Nanobody mutants against a Pseudomonas DUF1311 domain-containing protein

The target is a DUF1311 domain-containing protein from the Pseudomonas aeruginosa group.

Target sequence: MRRLFGLLFLCATANAAEPTFIQKLDGLAAQCAVDGSRKYTEAELALRDHGESSKQYKAALGDAYTAASSCVQVSLPKGRDALRSEALKSPNLKERLADAYAAWVGYMDWLKTPHSWADDGAQKSAYETARNRLQAEIDIQ

Starting nanobody, numbered sequentially rather than by an antibody scheme: DVQLQESGGGLVQAGGSLRLSCAASGSILSFALVGWWRQAPGKEREFVARIWSDGFTQLADSVKGRFTISIDSAENTLALQMNRLKPEDTAVYYCFAFRLNLYWGQGTQVTVSS

Predicted structure:
Amino acid sequence: MRRLFGLLFLCATANAAEPTFIQKLDGLAAQCAVDGSRKYTEAELALRDHGESSKQYKAALGDAYTAASSCVQVSLPKGRDALRSEALKSPNLKERLADAYAAWVGYMDWLKTPHSWADDGAQKSAYETARNRLQAEIDIQ
Amino acid sequence: DVQLQESGGGLVQAGGSLRLSCAASGSILSFALVGWWRQAPGKEREFVARIWSDGFTQLADSVKGRFTISIDSAENTLALQMNRLKPEDTAVYYCFAFRLNLYWGQGTQVTVSS
């Protein structure tokens, strides 16, 4: 009984040192958004300076897609591992966790290509909804 | 549209301190996370620090123990306290904010002389 209560205190302090599942997914997405945004800005400069048919522009576009895709490819397994770990810790949240992860995968795929941030992309909206619903379920635990 | 504006950059001697601020046109706590990146001349842009709306932080290894990131919700600003500055910290510092969309500030120059 006393050891069990001590373990509960230790578990609370350990959780304060790690990102939450939602924080990890948002952090991975932010990194890939940064990687894509910077490289596409460089491609826009190449378009302006050298034109649409230029080797410089085509190379810059290829670099931008490669940077965004590489980030997403590295990040998807990290998100899956986070899902598996969190689902084991919180079996009663398994469905909401899976829904948020699935929507996040679609959103990460959306991040790989150029788009207007003003767009209300279906993938972006689906992740926002699933993420917020999961957070609400966490908050009432 | 969200607007971010950095301030507090400048010239400082090695070992000195600077405090950068980033003001946002909308509520800064409405973002999933906010933070700082920097770019030195001729180098790739690199991560410095980020903070989630609940106060959880991450810092680059190169600045841990020297830099502190914080949100002032009353002033609606993001801050970066930079202590024990080194010449290697010389860069343009960019504020960023993220919630499904990514927003950047215009940057502020930090120059650390030896």

Nothing here has been measured; every structure and every effect on binding is a computed prediction.

The first mutant is p.Leu102Ile, in CDR3, where the leucine rests against target Ala33, Val34 and Trp117. Predicted binding is much weaker than for the starting design. The isoleucine keeps Ala33 and Val34 but no longer reaches Trp117, and binder Arg99 is no longer close to the like charge of target Arg131. The two side chains are equal in size and both hydrophobic, so shape presumably matters, although the contacts alone do not account for so large a drop.

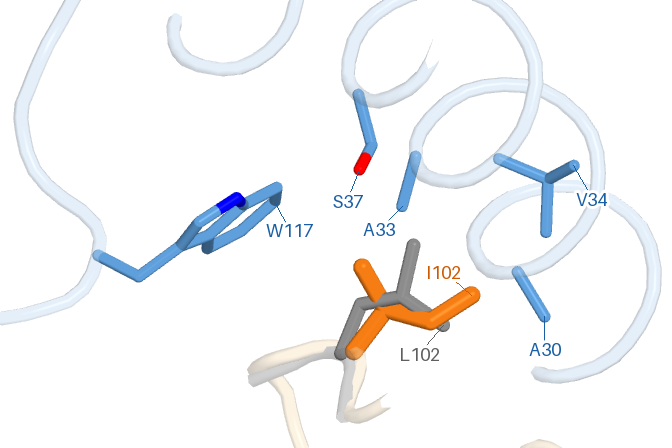
The p.Leu102Ile change beside target Ala33, Val34 and Trp117, with the old side chain in gray, the new one in orange and target residues in blue. The close-ups each come from a single predicted structure, whose polar contacts are dashed; only those that persist from model to model count as bonds in the text.

In CDR2, p.Trp52Ser replaces a tryptophan that lies against target Gln23. This mutant is expected to be a far weaker binder. The nanobody shifts on the target, and Ser52 touches and hydrogen-bonds to target Gln31. In the binder's framework, Trp37 loses target Gln31 and Val34, and Glu44 loses its salt bridge to target Arg38. The large ring probably helps set the position of the whole nanobody, a role that a small polar side chain does not fill.

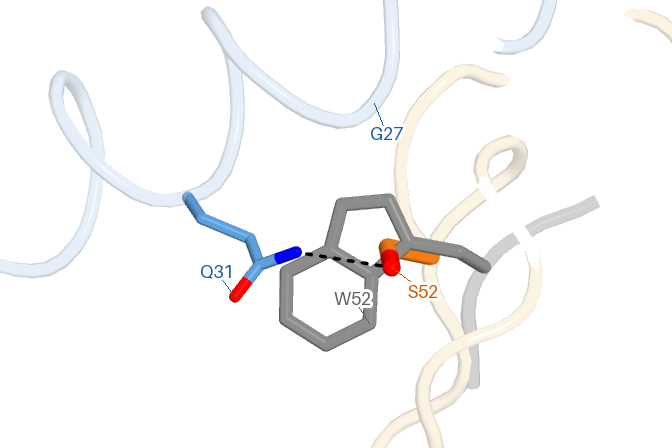
The p.Trp52Ser change with target Gly27 and Gln31, the old binder laid onto the new pose.

The mutant p.Asn101Ser alters a CDR3 asparagine that sits against target Trp117 and hydrogen-bonds to target Lys124. Its predicted binding is much weaker, and it cannot be placed reliably on the target, so there are no new contacts to read. Serine can form hydrogen bonds too, but it may be too short to serve both partners.

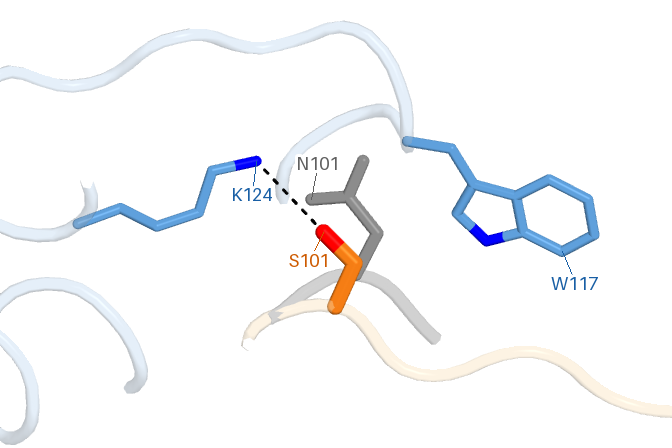
The p.Asn101Ser change next to target Trp117 and Lys124.

At the same position, p.Asn101Asp turns the amide that meets target Trp117 and Lys124 into a carboxylate of nearly the same shape. The result is expected to be a far weaker binder, with no dependable model of the complex. An acid beside a lysine might look attractive, but aspartate cannot donate a side-chain hydrogen bond, and its charge may be costly to shield from water against a tryptophan.

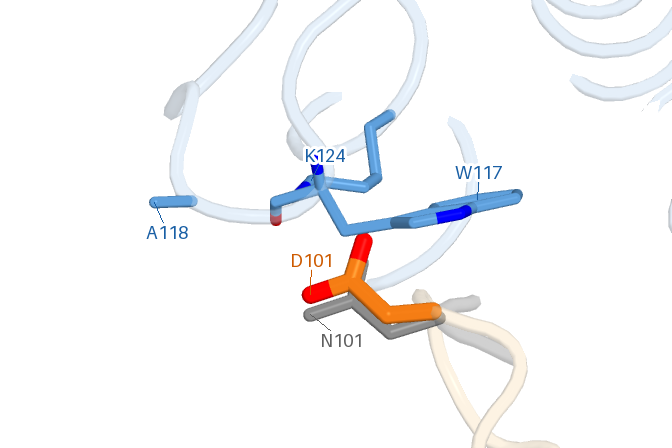
The p.Asn101Asp mutant laid onto the earlier pose, with target Trp117, Ala118 and Lys124.

The change p.Arg50Tyr falls in CDR2, where the arginine lies over target Gly27 and hydrogen-bonds to its backbone. Predicted binding is far weaker, and the nanobody's position becomes uncertain. Glycine leaves the backbone of the target helix exposed, and a long, flexible arginine can probably reach it in a way that a rigid ring cannot.

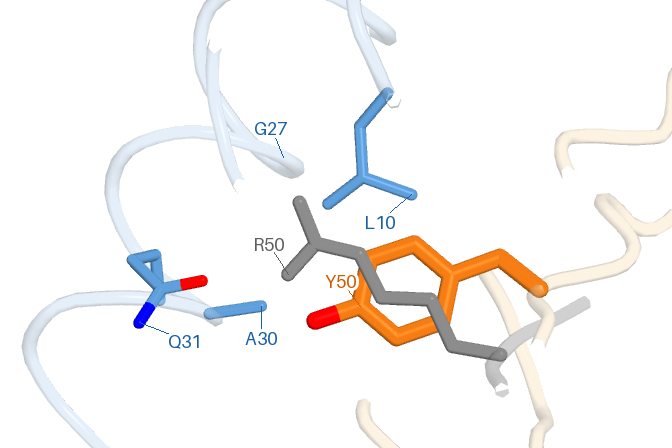
The p.Arg50Tyr change near target Gly27, Ala30 and Gln31.

With p.Arg50Thr, the same arginine over target Gly27 gives way to a short, branched side chain bearing a hydroxyl. This is also expected to be a much weaker binder, and no trustworthy pose emerges. Threonine likely falls short of the target backbone, and its result suggests that bulk was not the only difficulty with tyrosine.

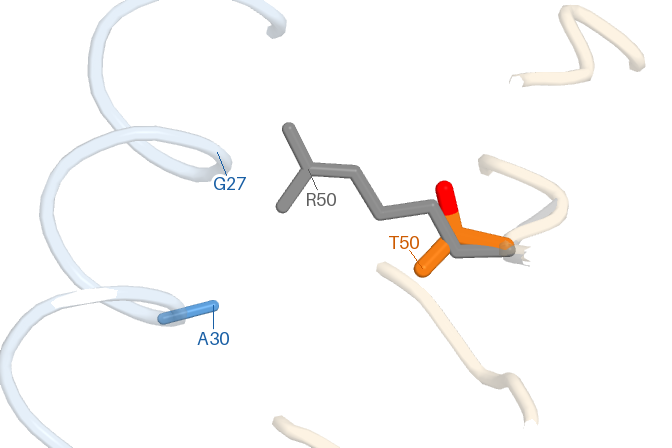
The p.Arg50Thr mutant laid onto the earlier pose, with target Gly27 and Ala30.

Further along CDR2, p.Asp54Tyr replaces an aspartate that hydrogen-bonds to target Gln23. Predicted binding is about the same, and the starting design remains the best design so far. Tyr54 lies against target Pro19 and Gln23, and its backbone hydrogen-bonds to that of target Ala17. Binder Arg50 leaves target Gly27 for contact with Gln31 and a salt bridge to Asp35, while binder Trp37 trades target Gln31 for Arg38. The gains and losses appear to cancel.

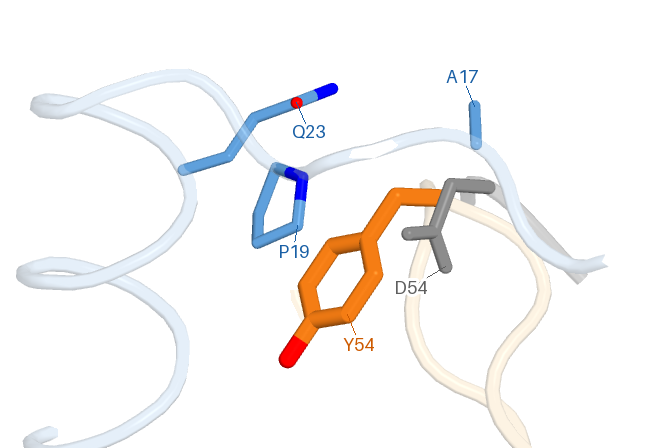
The p.Asp54Tyr change with target Ala17, Pro19 and Gln23, the old binder laid onto the new pose.

The mutant p.Phe56Tyr adds a hydroxyl to a CDR2 ring that touches Glu18 and Pro19 in a target loop. It is expected to be a stronger binder and becomes the best design so far, so Tyr56 is carried forward. The tyrosine stays against Pro19, loses Glu18 in this model and makes no new hydrogen bond to the target. The contacts therefore do not explain the gain, though a more polar ring may suit a partly exposed site.

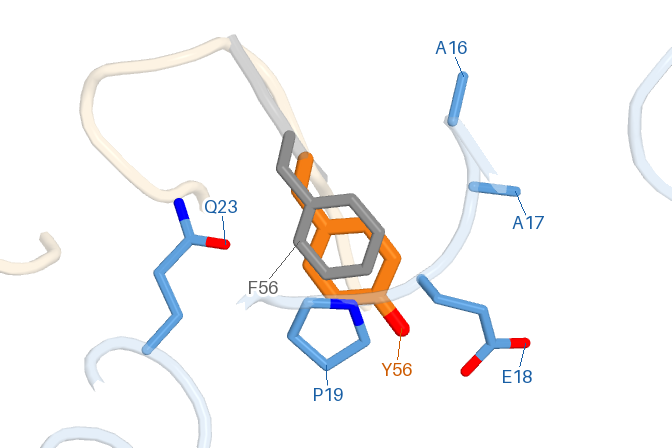
The p.Phe56Tyr change beside target Ala17, Glu18 and Pro19.

On that background, p.Phe98Leu alters a CDR3 phenylalanine that sits among target Ala29, Ala30, Ala33 and Tyr107. Predicted binding is much weaker than for the best design so far, and the complex cannot be modelled with confidence. The small alanines leave room on the helix surface for a broad, flat ring, and leucine probably covers too little of it.

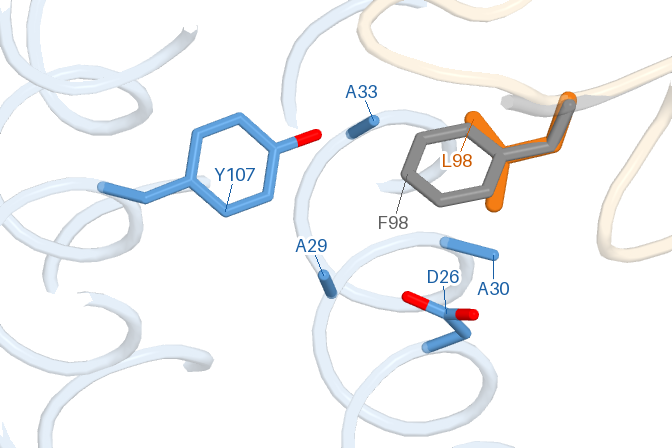
The p.Phe98Leu mutant laid onto the earlier pose, with target Ala29, Ala30, Ala33 and Tyr107.

The change p.Phe98Trp puts a larger ring in place of the same phenylalanine, by target Ala29, Ala30, Ala33 and Tyr107. Predicted binding is stronger, making p.Phe56Tyr + p.Phe98Trp the best design so far. Trp98 contacts target Asp26, Ala29, Ala30 and Tyr107, and hydrogen-bonds to Tyr107. It no longer touches Ala33; binder Ala32 also loses target Asp26, and binder Trp52 loses a hydrogen bond to the backbone of target Gln23. The indole offers both a wide aromatic face and a hydrogen-bond donor, which plausibly outweigh those losses.

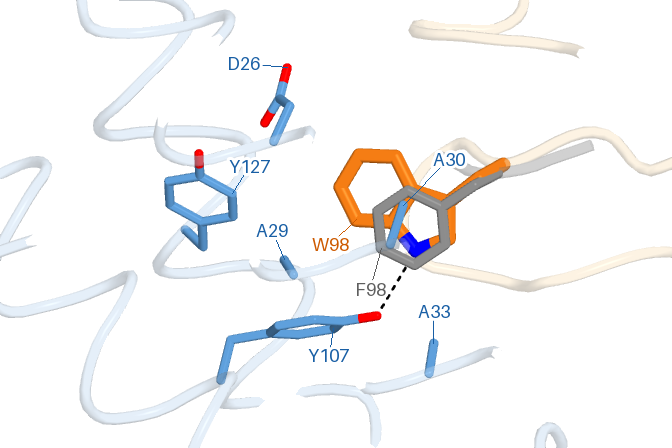
The p.Phe98Trp change among target Asp26, Ala29, Ala30, Ala33 and Tyr107.

Next, p.Leu100Gly is made at a CDR3 leucine that nestles among target Tyr107, Lys124, Tyr127 and Glu128, with its backbone hydrogen-bonded to Tyr107. The mutant is expected to be a far weaker binder, and its placement on the target is unreliable. Glycine presumably empties the space between the tyrosine rings and the carbon chains of the charged residues, and it may also loosen the loop.

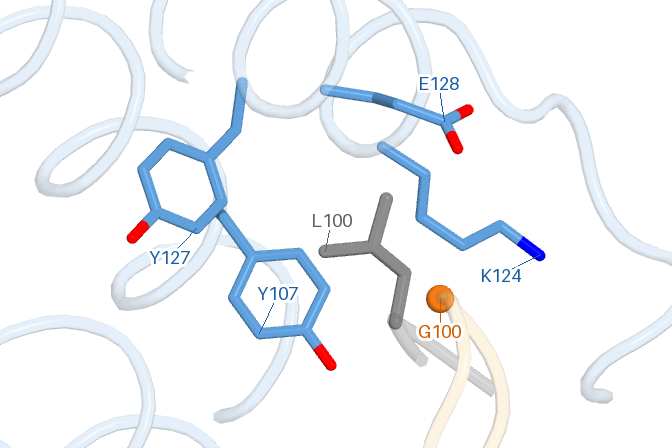
The p.Leu100Gly mutant laid onto the earlier pose, with target Tyr107, Lys124, Tyr127 and Glu128.

The mutant p.Leu102Val returns to the CDR3 leucine that touches target Ala33, Val34 and Trp117. Predicted binding is essentially unchanged, and leucine is kept. Valine holds Ala33 and Val34 and meets target Ser37 instead of Trp117. Binder Phe96 gains contact with target Val34, while binder Leu33 loses target Ala30. Valine and isoleucine both branch near the backbone and both lose Trp117, so neither feature alone explains the isoleucine result. The comparison is imperfect, because only the valine mutant carries Tyr56 and Trp98.

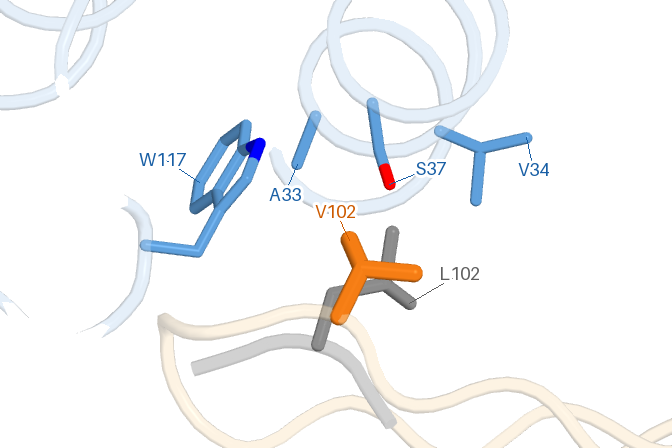
The p.Leu102Val change beside target Ala33, Val34, Ser37 and Trp117.

The change p.Asn101Asp is now made alongside Tyr56 and Trp98, in a design whose asparagine still touches target Trp117 and hydrogen-bonds to target Lys124. Once more predicted binding is much weaker, with no well-defined complex. The repeat suggests that the difficulty lies with the carboxylate at this site, and that gains elsewhere do not offset it.

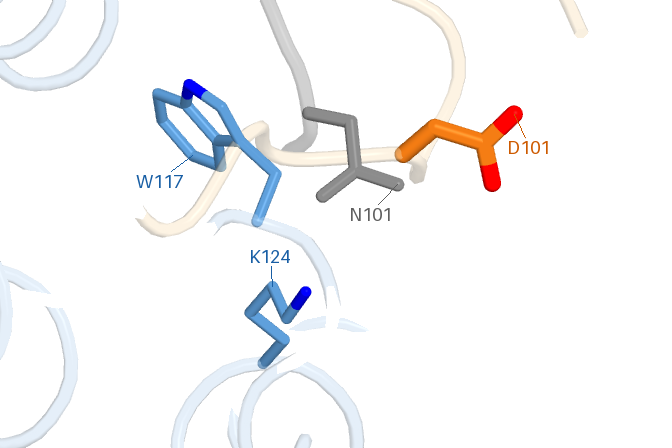
The p.Asn101Asp mutant laid onto the earlier pose, with target Trp117 and Lys124.

With p.Asn101Gln, the neutral amide that meets target Trp117 and Lys124 sits on a side chain one carbon longer. This mutant is expected to be a much weaker binder. Gln101 only grazes target Tyr107 and Lys124. Its neighbours suffer as well: binder Trp98 loses its hydrogen bond to target Tyr107, and binder Leu102 loses target Trp117. Taken with serine and aspartate, this suggests that the site needs both the amide and the exact reach of asparagine.

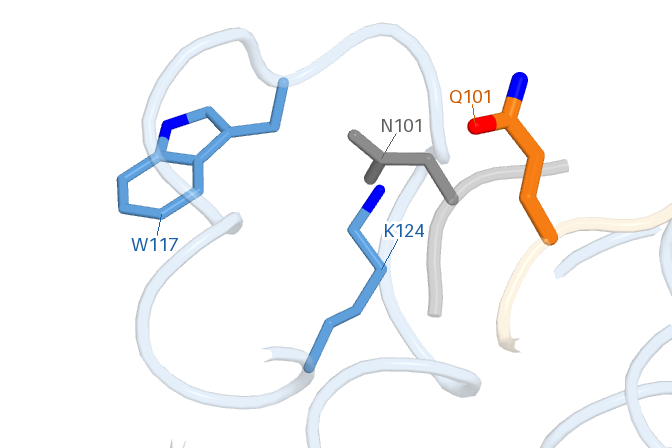
The p.Asn101Gln change next to target Trp117 and Lys124.

In CDR2, p.Arg50Met substitutes a long, flexible, uncharged side chain for the arginine that covers target Gly27 and bonds to its backbone. Predicted binding is far weaker, and the model gives no credible arrangement of the two proteins. Length and flexibility seem insufficient. Methionine, tyrosine and threonine all lack the charged, hydrogen-donating guanidinium group, which is likely what matters here.

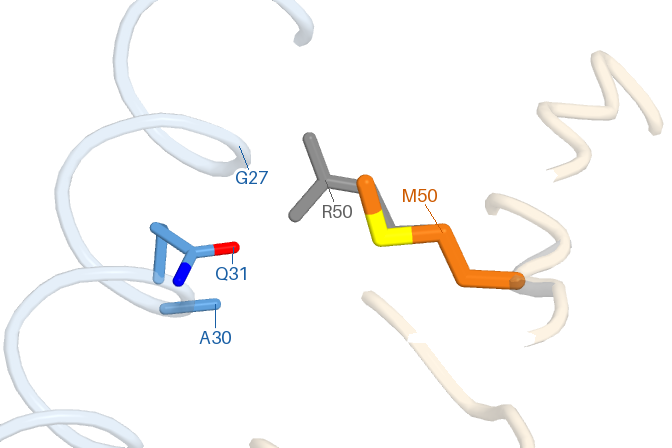
The p.Arg50Met mutant laid onto the earlier pose, with target Gly27, Ala30 and Gln31.

The mutant p.Arg99Trp replaces a CDR3 arginine that forms a salt bridge with target Glu128 in the starting design but only brushes it in the best design so far. It is expected to be a far weaker binder, and where it would sit is unclear. So faint a contact does not explain the loss. The bulky ring may disturb the loop between binder Trp98 and Leu100, or the positive charge may help near the target's acidic residues.

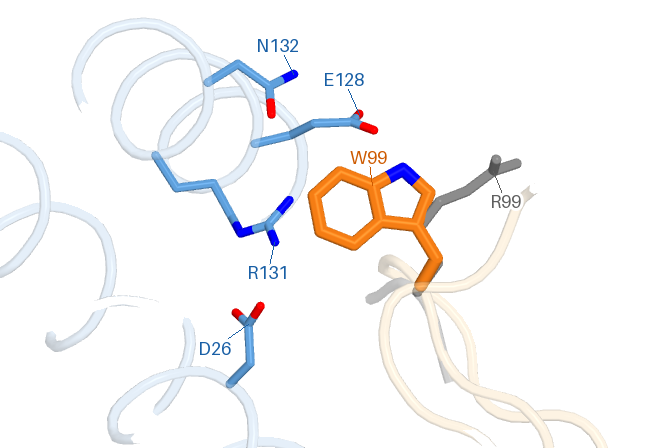
The p.Arg99Trp mutant laid onto the earlier pose, with target Asp26, Glu128, Arg131 and Asn132.

The best design overall is p.Phe56Tyr + p.Phe98Trp. It is expected to be a stronger binder than the starting nanobody, and its interface is modelled with confidence.

Final sequence: DVQLQESGGGLVQAGGSLRLSCAASGSILSFALVGWWRQAPGKEREFVARIWSDGYTQLADSVKGRFTISIDSAENTLALQMNRLKPEDTAVYYCFAWRLNLYWGQGTQVTVSS

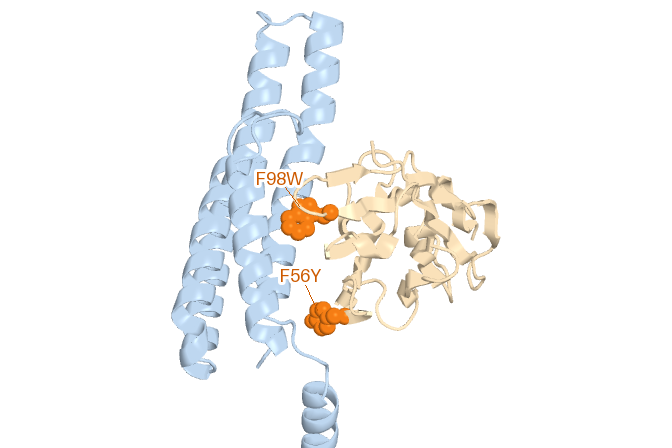
The whole final complex, with the target in pale blue, the binder in pale orange and the side chains of p.Phe56Tyr + p.Phe98Trp as orange spheres.

Against this target, the predictions favor a CDR3 that fits closely onto a mostly helical surface. Binder position 98 wants a large aromatic ring over target Ala29 and Ala30, best of those tried a tryptophan that also bonds to target Tyr107. Position 100 suits a hydrophobic side chain, here leucine, between target Tyr107 and Tyr127. Position 101 wants asparagine against target Trp117 and Lys124. Leucine at 102 covers target Ala33 and Val34, with valine tolerated in the improved design, and Arg99 is worth keeping despite its slight contact.

In CDR2, the predictions favor arginine at 50 over target Gly27, tryptophan at 52 against target Gln23, and tyrosine at 56, which in the final model lies along target Ala17, Glu18 and Pro19. Position 54 accepts either aspartate or tyrosine. The binder's framework also takes part, although no mutant tests it: Trp37 and Trp104 touch target Val34, Arg45 meets target Arg38, and Glu44 pairs with target Lys39 in the final model.

The predictions disfavor shrinking the side chains at binder positions 52, 98 and 100, giving up the arginine at 50, altering the length or charge of Asn101, and placing tryptophan at 99 or isoleucine at 102. Even a close chemical relative can carry a large predicted cost. Both favored changes keep an existing aromatic contact and extend the ring with a group able to form hydrogen bonds.